Designing a nanobody against a Pseudomonas DUF1652 protein

The target is a DUF1652 domain-containing protein from Pseudomonas, or possibly one domain of it.

Target sequence: MFLSALELRNIVESSFLPKRCQCTLSPDLSMTVKVYSDNETDHLDLCVTGIDAHRLNGCREINHLIAELRTDLEHKTHSQLLSPKSKAH

The site centres on a helix carrying both charged and hydrophobic side chains, along with neighbouring strand and loop residues. The binder is a 119-residue nanobody with three binding loops, CDR1, CDR2 and CDR3.

Starting sequence: QVQLQESGGGLVQAGGSLRLSCAASGIDVRRYSAAWYRQTPGKQRERIAIIFTNGDADYVDSVKGRFTISRDDAKNTMYLQMNSLIPEDTAVYYCNLSRYGAPNGDGFWGRGTQVTVSS

Predicted complex (target, then binder):
Amino acid sequence: MFLSALELRNIVESSFLPKRCQCTLSPDLSMTVKVYSDNETDHLDLCVTGIDAHRLNGCREINHLIAELRTDLEHKTHSQLLSPKSKAH
Amino acid sequence: QVQLQESGGGLVQAGGSLRLSCAASGIDVRRYSAAWYRQTPGKQRERIAIIFTNGDADYVDSVKGRFTISRDDAKNTMYLQMNSLIPEDTAVYYCNLSRYGAPNGDGFWGRGTQVTVSS
Repeated sequence: MFLSALELRNIVESSFLPKRCQCTLSPDLSMTVKVYSDNETDHLDLCVTGIDAHRLNGCREINHLIAELRTDLEHKTHSQLLSPKSKAH
Repeated sequence: QVQLQESGGGLVQAGGSLRLSCAASGIDVRRYSAAWYRQTPGKQRERIAIIFTNGDADYVDSVKGRFTISRDDAKNTMYLQMNSLIPEDTAVYYCNLSRYGAPNGDGFWGRGTQVTVSS
């Protein structure tokens, strides 16, 4: 029923193997997911910030997130979700 | 520019059916969660159906079994098939595209289409 922050991060990060994935979760449950290129550089294939993790409480919700991330990765799209105070740029 | 345009609303007798369409331009609907909301006067807008990028669909209990959300990727259009309509279904219906559970109103909205179900 409960997922710890560590469990959630591990599930998300392992979903992109063999690609390196870094998932960070802030105390306000804002999640950032970075998926890196296959080479030695720190170039990103995907970077999504501002994901609301409040509802990531089970496998179904996490699978919906992973599917969205995989769709964006296939198009190599970088996305930033607006925080309550942020603006475009 | 992104535009969502709803169509298919109107007046229908109880027990009847309608199909709402939401045609998108300027974006690819396959990359979004697609949803239908409805709003009656004096109440907050309520999400009644959603289809996720992996194809899963969810419905509120009041429409489950009667309404079906779907998407035609080739036409960049999403649909709401509404069967067995009852007067309580009378509302303005809005389509919405969002990503990553954008609960703060992020995403794209249509202008709405009126559905009126007469008894």

Residues are numbered sequentially along each chain, not by an antibody scheme. Every structure and binding outcome here is a computed prediction, with no measurement behind it. Each variant is built on the reference, meaning the best design so far, and its mutations are carried forward only if it replaces that reference.

1. D58G replaces a CDR2 aspartate that forms a salt bridge with target R60, and P103I replaces a CDR3 proline with no lasting contact. Relative to the starting reference, is this variant predicted to bind more tightly or more loosely? Far more loosely. It cannot be placed reliably on the target. Losing the charge pair is a plausible cause, though either mutation could contribute.

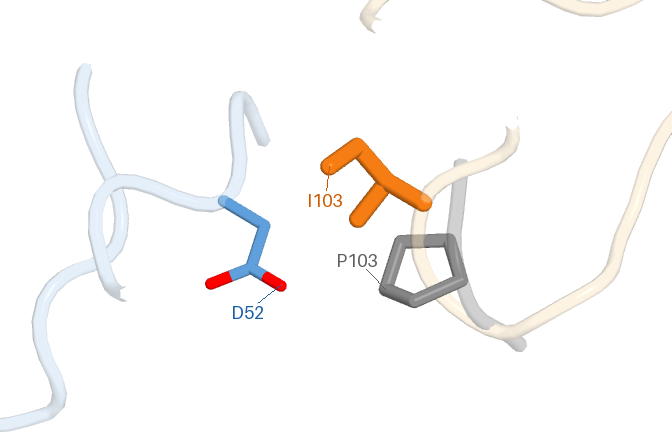
P103I is shown near target D52, with the variant laid onto the earlier pose, the old side chain gray, the new one orange and the target blue. These views use one predicted model apiece and draw its polar contacts as dashes; the text goes by what most predictions agree on, which may be fewer bonds.

2. A102L enlarges a CDR3 alanine that has no regular partner on the target. Does it raise, lower or preserve predicted binding? It lowers it. L102 rests against target I51 and E68, but the pose shifts, separating binder R31 from target T71 and binder D56 from target R60. The added packing apparently fails to repay these losses, which include a salt bridge.

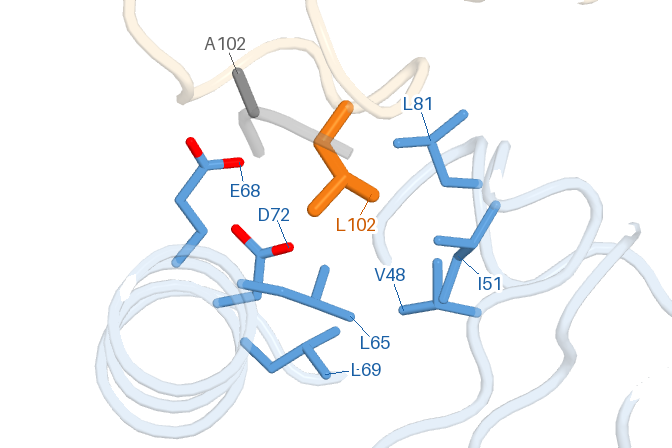
A102L is shown among target I51, L65, E68 and L69, with the old binder laid onto the new pose.

3. N54E and D56W both alter CDR2. N54 only grazes target N63, H64 and A67, while D56 lies against target R60 and H64, making a salt bridge and a hydrogen bond respectively. Would you expect a gain or a loss? The prediction is a large loss, with no dependable pose. Tryptophan is bulky and uncharged, so it probably cannot do the aspartate's job.

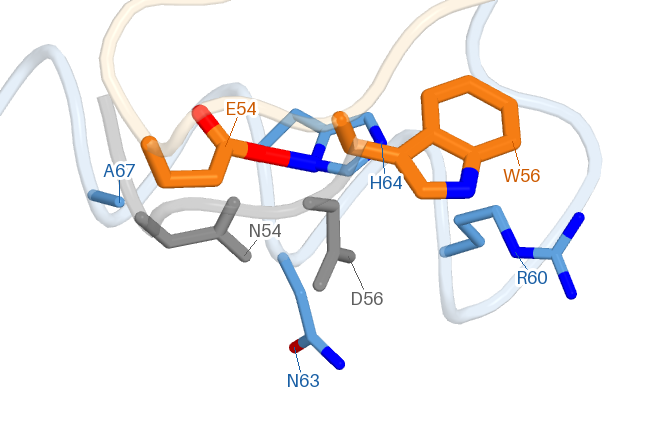
D56W and N54E are shown with target R60, N63, H64 and A67.

4. A57G removes the methyl group of a CDR2 residue that brushes target R60. Is modelled binding tighter or looser than in the reference? Looser. The G57 backbone hydrogen-bonds to target R60, so the contacts do not explain the decline. Glycine may make this stretch too flexible.

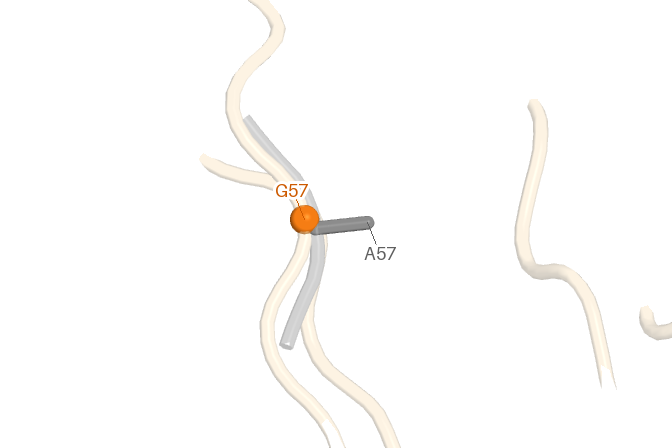
A57G is shown with no target residue close enough to draw.

5. N54Y changes the peripheral CDR2 asparagine, and Y100H changes a CDR3 tyrosine. Y100 nestles among target V48, I51, L65, E68, L69 and L81 and hydrogen-bonds to target E68 and D72. Is predicted binding raised, lowered or preserved? Sharply lowered. No convincing complex emerges. The smaller, more polar histidine may suit this mostly hydrophobic patch poorly, although its effect is not isolated.

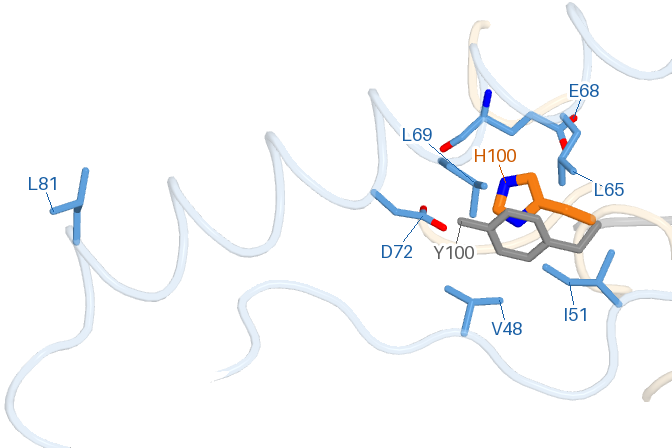
Y100H is shown with target V48, I51, L65, E68, L69, D72 and L81.

6. R31N in CDR1 accompanies N54Q at the edge of the interface. R31 lies along target T71 and H75, forms a salt bridge with target D72 and hydrogen-bonds to target T77. Is this a gain or a loss? A heavy predicted loss, leaving the binder's position uncertain. Asparagine lacks arginine's reach and charge, which may matter more than the modest change at position 54.

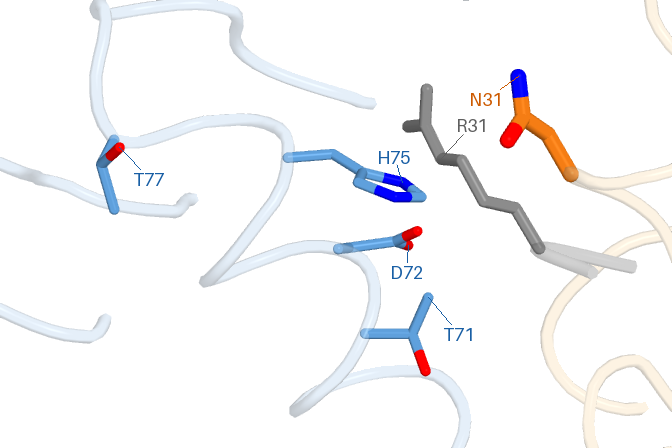
R31N is shown with target T71, D72, H75 and T77.

7. F52Y adds a hydroxyl to the CDR2 ring touching target H64, and T53S trims a methyl from the residue touching target E68. Should the variant bind more tightly or more loosely? More loosely, by prediction. Without a trustworthy pose the cause is unclear, though serine may offer too little surface for packing.

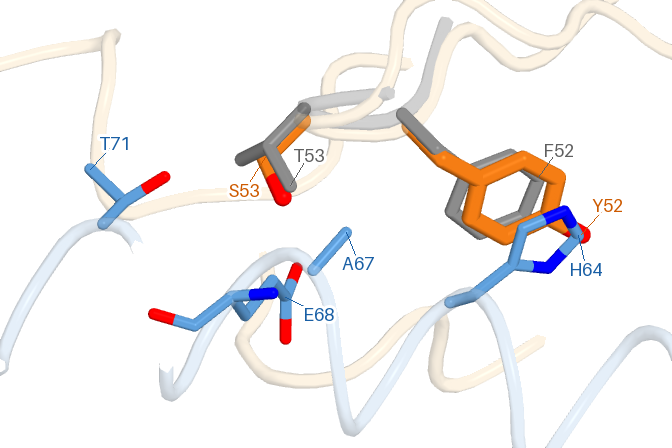
T53S and F52Y are shown with target H64, A67, E68 and T71.

8. D56N alone turns the CDR2 partner of target R60 and H64 into an amide. Does this raise, lower or preserve computed affinity? It lowers it greatly, and the binder finds no clear placement. Asparagine is nearly the same size as aspartate, so the likely requirement is a negative charge facing target R60.

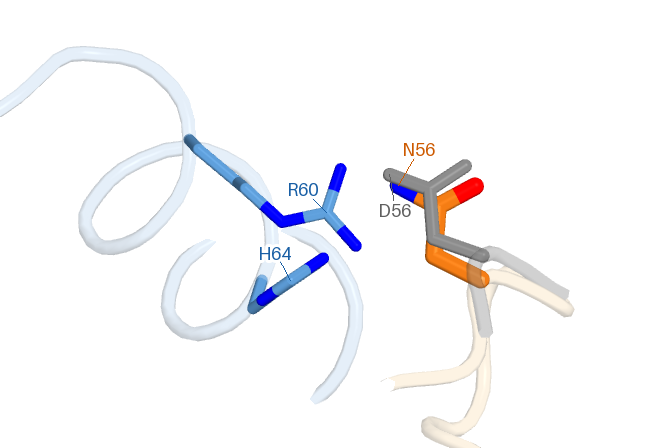
D56N is shown with target R60 and H64.

9. F52T removes the ring beside target H64, while Y100W enlarges the one lying among target I51, L65 and L69. Would you call this a gain or a loss? It is modelled as a large loss, with no reliable geometry. Threonine may give up useful aromatic packing, and tryptophan may not fit where tyrosine does.

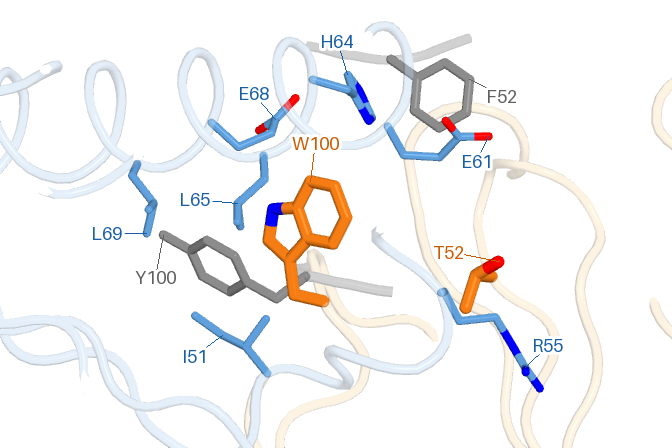
Y100W and F52T are shown with target residues including I51, H64, L65, E68 and L69.

10. R30T shortens and neutralizes a CDR1 arginine that only skims target T71. Is predicted binding tighter or looser? Neither; it roughly matches the reference, which stays in place. T30 makes no persistent contact, suggesting that this side chain contributes little to the interface.

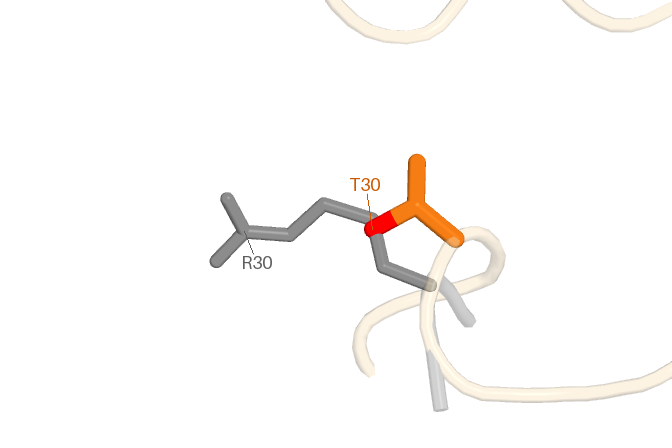
R30T is shown with no target residue near enough to include.

11. R31K changes the salt-bridge partner of target D72, and F52I changes the ring against target H64. Do they raise, lower or preserve expected binding? They lower it steeply, and the pose is unresolved. Lysine keeps the charge and isoleucine stays hydrophobic, so the flat shape of arginine's tip, of the aromatic ring, or of both may matter.

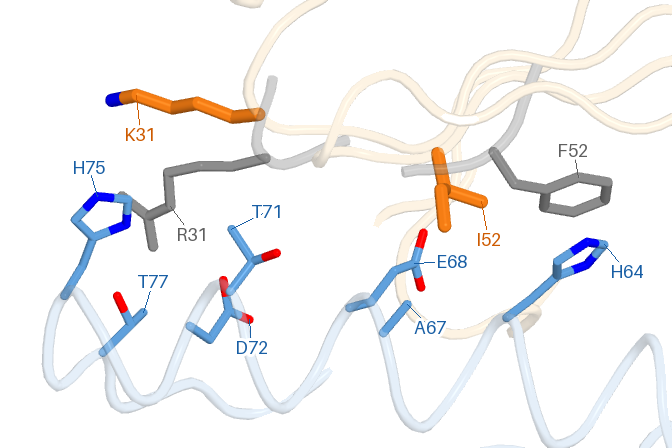
R31K and F52I are shown with target residues including H64, T71, D72 and H75.

12. S33N lengthens a CDR1 serine that hydrogen-bonds to target E68, and T53Y enlarges the CDR2 threonine resting on that same glutamate. Is the result a gain or a loss? A large computed loss, with no credible binding arrangement. Two bigger side chains may crowd the target helix.

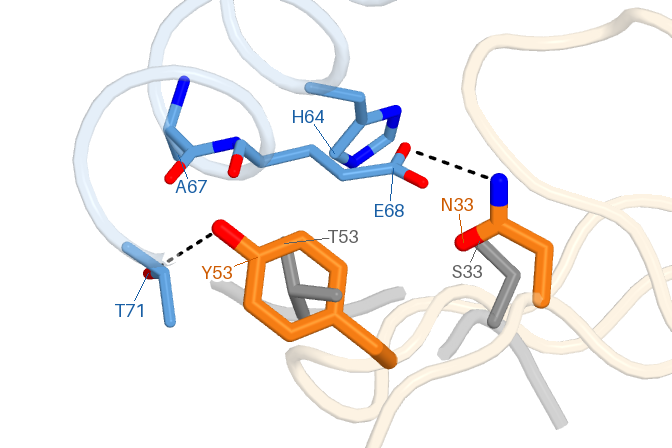
T53Y and S33N are shown with target H64, A67, E68 and T71.

13. R99Y and G101V both fall in CDR3. R99 makes a salt bridge to target D72 and a hydrogen bond to target S79, while G101 scarcely reaches target E68. Is the variant a tighter or a looser binder? Looser, in the prediction, and its contacts cannot be assigned with confidence. Removing a positive charge from an acidic part of the helix may be responsible, though valine could also contribute.

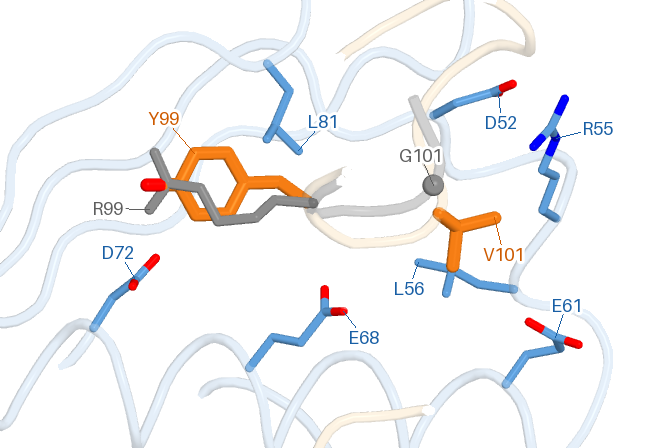
R99Y and G101V are shown with target residues including D52, R55, E68 and D72.

14. T53V swaps a hydroxyl for a methyl beside target E68, and G101Y puts a ring on the glycine that grazes the same residue. Is predicted binding raised, lowered or preserved? Raised, and both mutations enter the reference. V53 meets target A67 and E68. Y101 lies among target R55, L56, E61, H64 and L65, with a backbone-to-backbone hydrogen bond to target D52. The pose shifts, bringing binder P103 onto target G50 and taking binder Y100 off target V48, L65 and E68. The new ring probably covers surface that glycine cannot, but valine may share the credit.

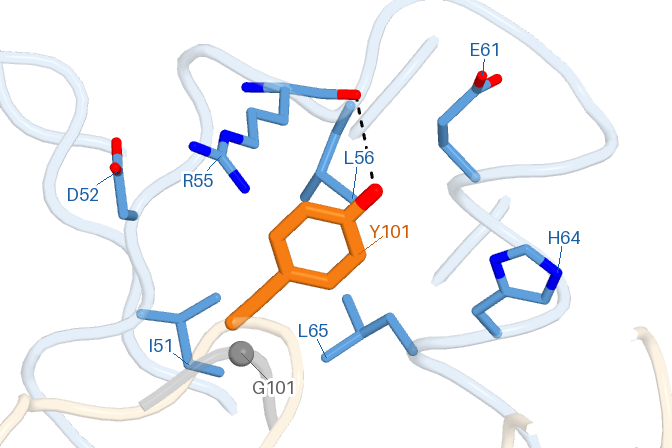
G101Y is shown with target I51, D52, R55, L56, E61, H64 and L65.

15. F52Y modifies the ring against target H64, and A102L enlarges an alanine that now brushes target G50. Would you expect a gain or a loss? A gain is predicted, and both mutations are carried forward. Y52 stays on target H64, while L102 contacts target I51, E68 and L69. New hydrogen bonds join the binder's A57 backbone to target R60, and binder R99 to target T71 and the target E68 backbone. These mutations appear in the weaker-ranked variants 2 and 7, so context seems to matter. The shifted pose may accommodate leucine better, and Y52 now neighbours valine instead of serine.

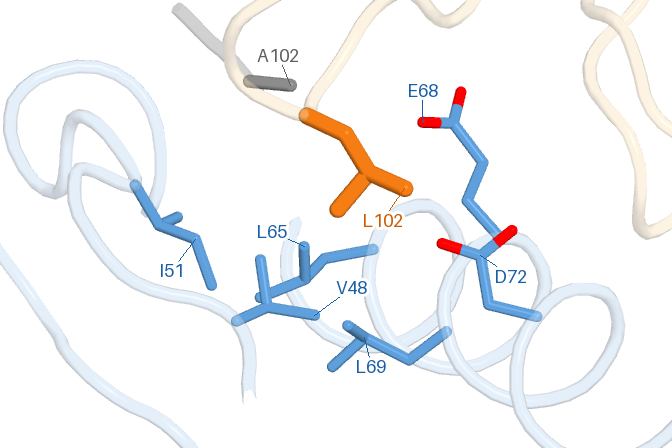
A102L is shown with target V48, I51, L65, E68, L69 and D72.

16. P103K replaces the CDR3 proline, now resting on target V48, G50 and I51. Is modelled binding tighter or looser? Tighter, making this variant the reference. K103 forms a salt bridge with target D28, hydrogen-bonds to that residue's backbone and touches target S30 and D52. Its own backbone pairs with that of target G50. As the pose shifts, binder R99 trades its hydrogen bonds to target E68 and T71 for a salt bridge with E68. Binder Y101 regains its backbone bond to target D52, and binder Y100 loses its backbone bond to target E68. Lysine plausibly helps twice, supplying a charge and the backbone NH that proline lacks.

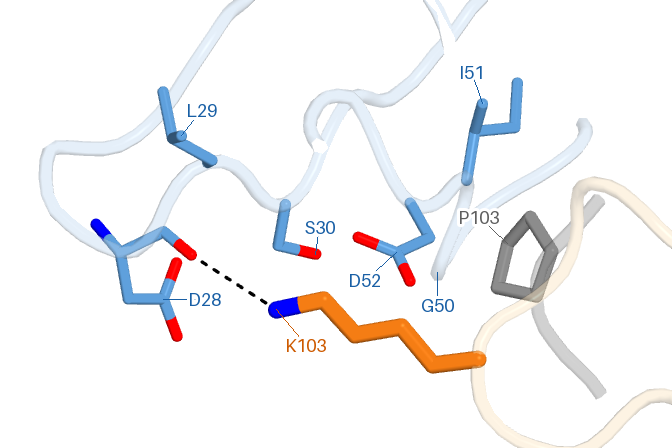
P103K is shown with target D28, S30, G50 and D52, with the old binder laid onto the new pose.

17. R31Y replaces the arginine that lies along target T71 and H75 and pairs with target D72. D56G removes the side chain engaging target R60 and H64. Do they raise, lower or preserve computed binding? They lower it markedly. Y31 keeps the packing, G56 hardly reaches target H64, and both salt bridges disappear. Packing alone seems a poor substitute for those charge pairs.

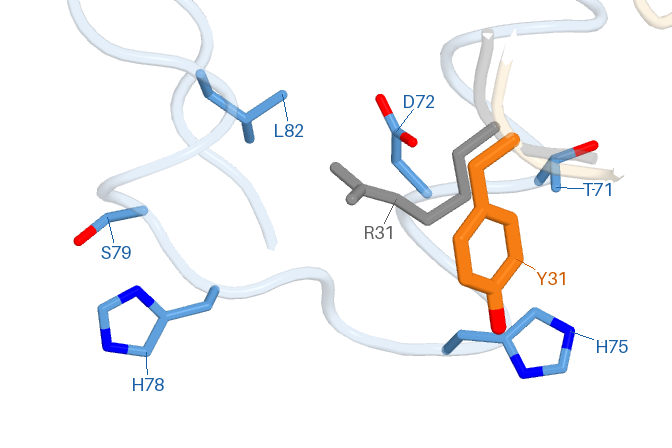
R31Y is shown with target residues including T71, D72 and H75.

18. Y101F removes the hydroxyl from a tyrosine that sits against target R55, L56, E61 and H64 and hydrogen-bonds to the last. N104G removes a CDR3 side chain that skims target K87. Is this a gain or a loss? A large predicted loss. F101 keeps its packing and backbone bond and adds target L65, but loses the hydrogen bond to target H64. G104 has no stable partner. The missing hydroxyl or a floppier loop may be responsible, though the contact changes look small for such a drop.

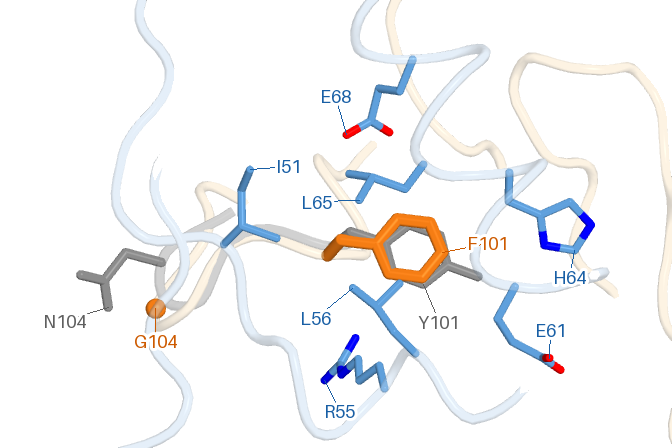
Y101F and N104G are shown with target residues including R55, L56, E61, H64 and L65.

19. R31H changes the arginine paired with target D72, and Y101R changes the ring lying among target R55, L56, E61 and H64. Is predicted binding tighter or looser? Looser, so the reference stands. H31 retains its packing but only hydrogen-bonds to target D72, and R101 leaves the ring's site for the backbone of target T49. In the shifted pose, binder Y100 moves onto target L56 and H64, and binder R30 onto target H75. Binder L102 loses target I51, and binder K103 loses target D28. The rearrangement probably costs more than it recovers.

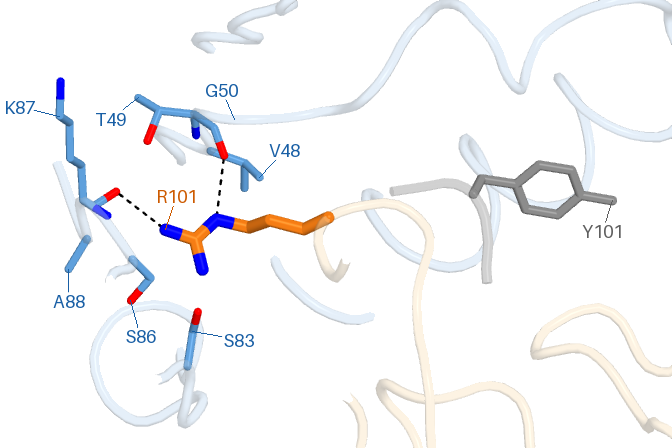
Y101R is shown with target residues including V48, T49 and G50, with the old binder laid onto the new pose.

The best design overall is variant 16, which carries F52Y, T53V, G101Y, A102L and P103K. It is predicted to bind far better than the starting design, and its interface is modelled with confidence.

Final sequence: QVQLQESGGGLVQAGGSLRLSCAASGIDVRRYSAAWYRQTPGKQRERIAIIYVNGDADYVDSVKGRFTISRDDAKNTMYLQMNSLIPEDTAVYYCNLSRYYLKNGDGFWGRGTQVTVSS

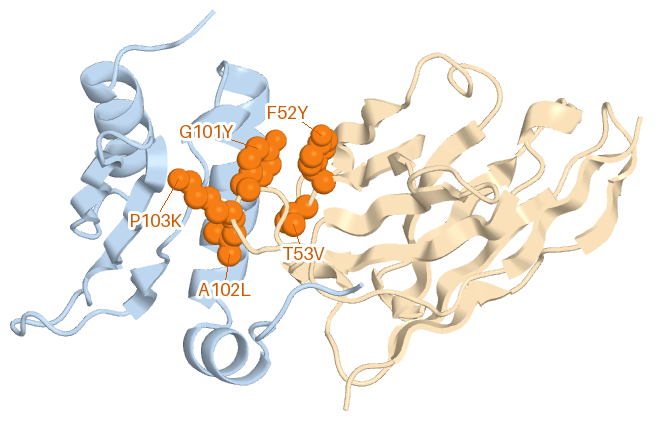
The final complex is shown with the target pale blue, the binder pale orange and the side chains that differ from the start as orange spheres.

The predictions favor a binder that matches the charges along the target helix. Binder D56 and D58 face target R60, binder R31 and R99 face target D72, and R99 also reaches target E68. The evidence is cleanest for D56, where neutralizing the charge alone is very costly. Between these charge pairs, the favored binder places an aromatic ring at position 52 against target H64 and a compact valine at 53 against target A67 and E68.

In CDR3, the predictions favor tyrosine at 101 for the surface around target L56 and H64, leucine at 102 for target I51, and lysine at 103 for target D28, supported by backbone hydrogen bonds to target G50 and D52. The leucine is favored only in combination with other mutations. Tyrosine remains at 100, where it ends up against target R55, while position 30 tolerates threonine.

The predictions argue against removing the salt bridges and against glycine at binder position 57. They also disfavor dropping the ring at 52, enlarging 33 and 53 together, and replacing the tyrosines at 100 or 101, although these warnings rest on paired mutations.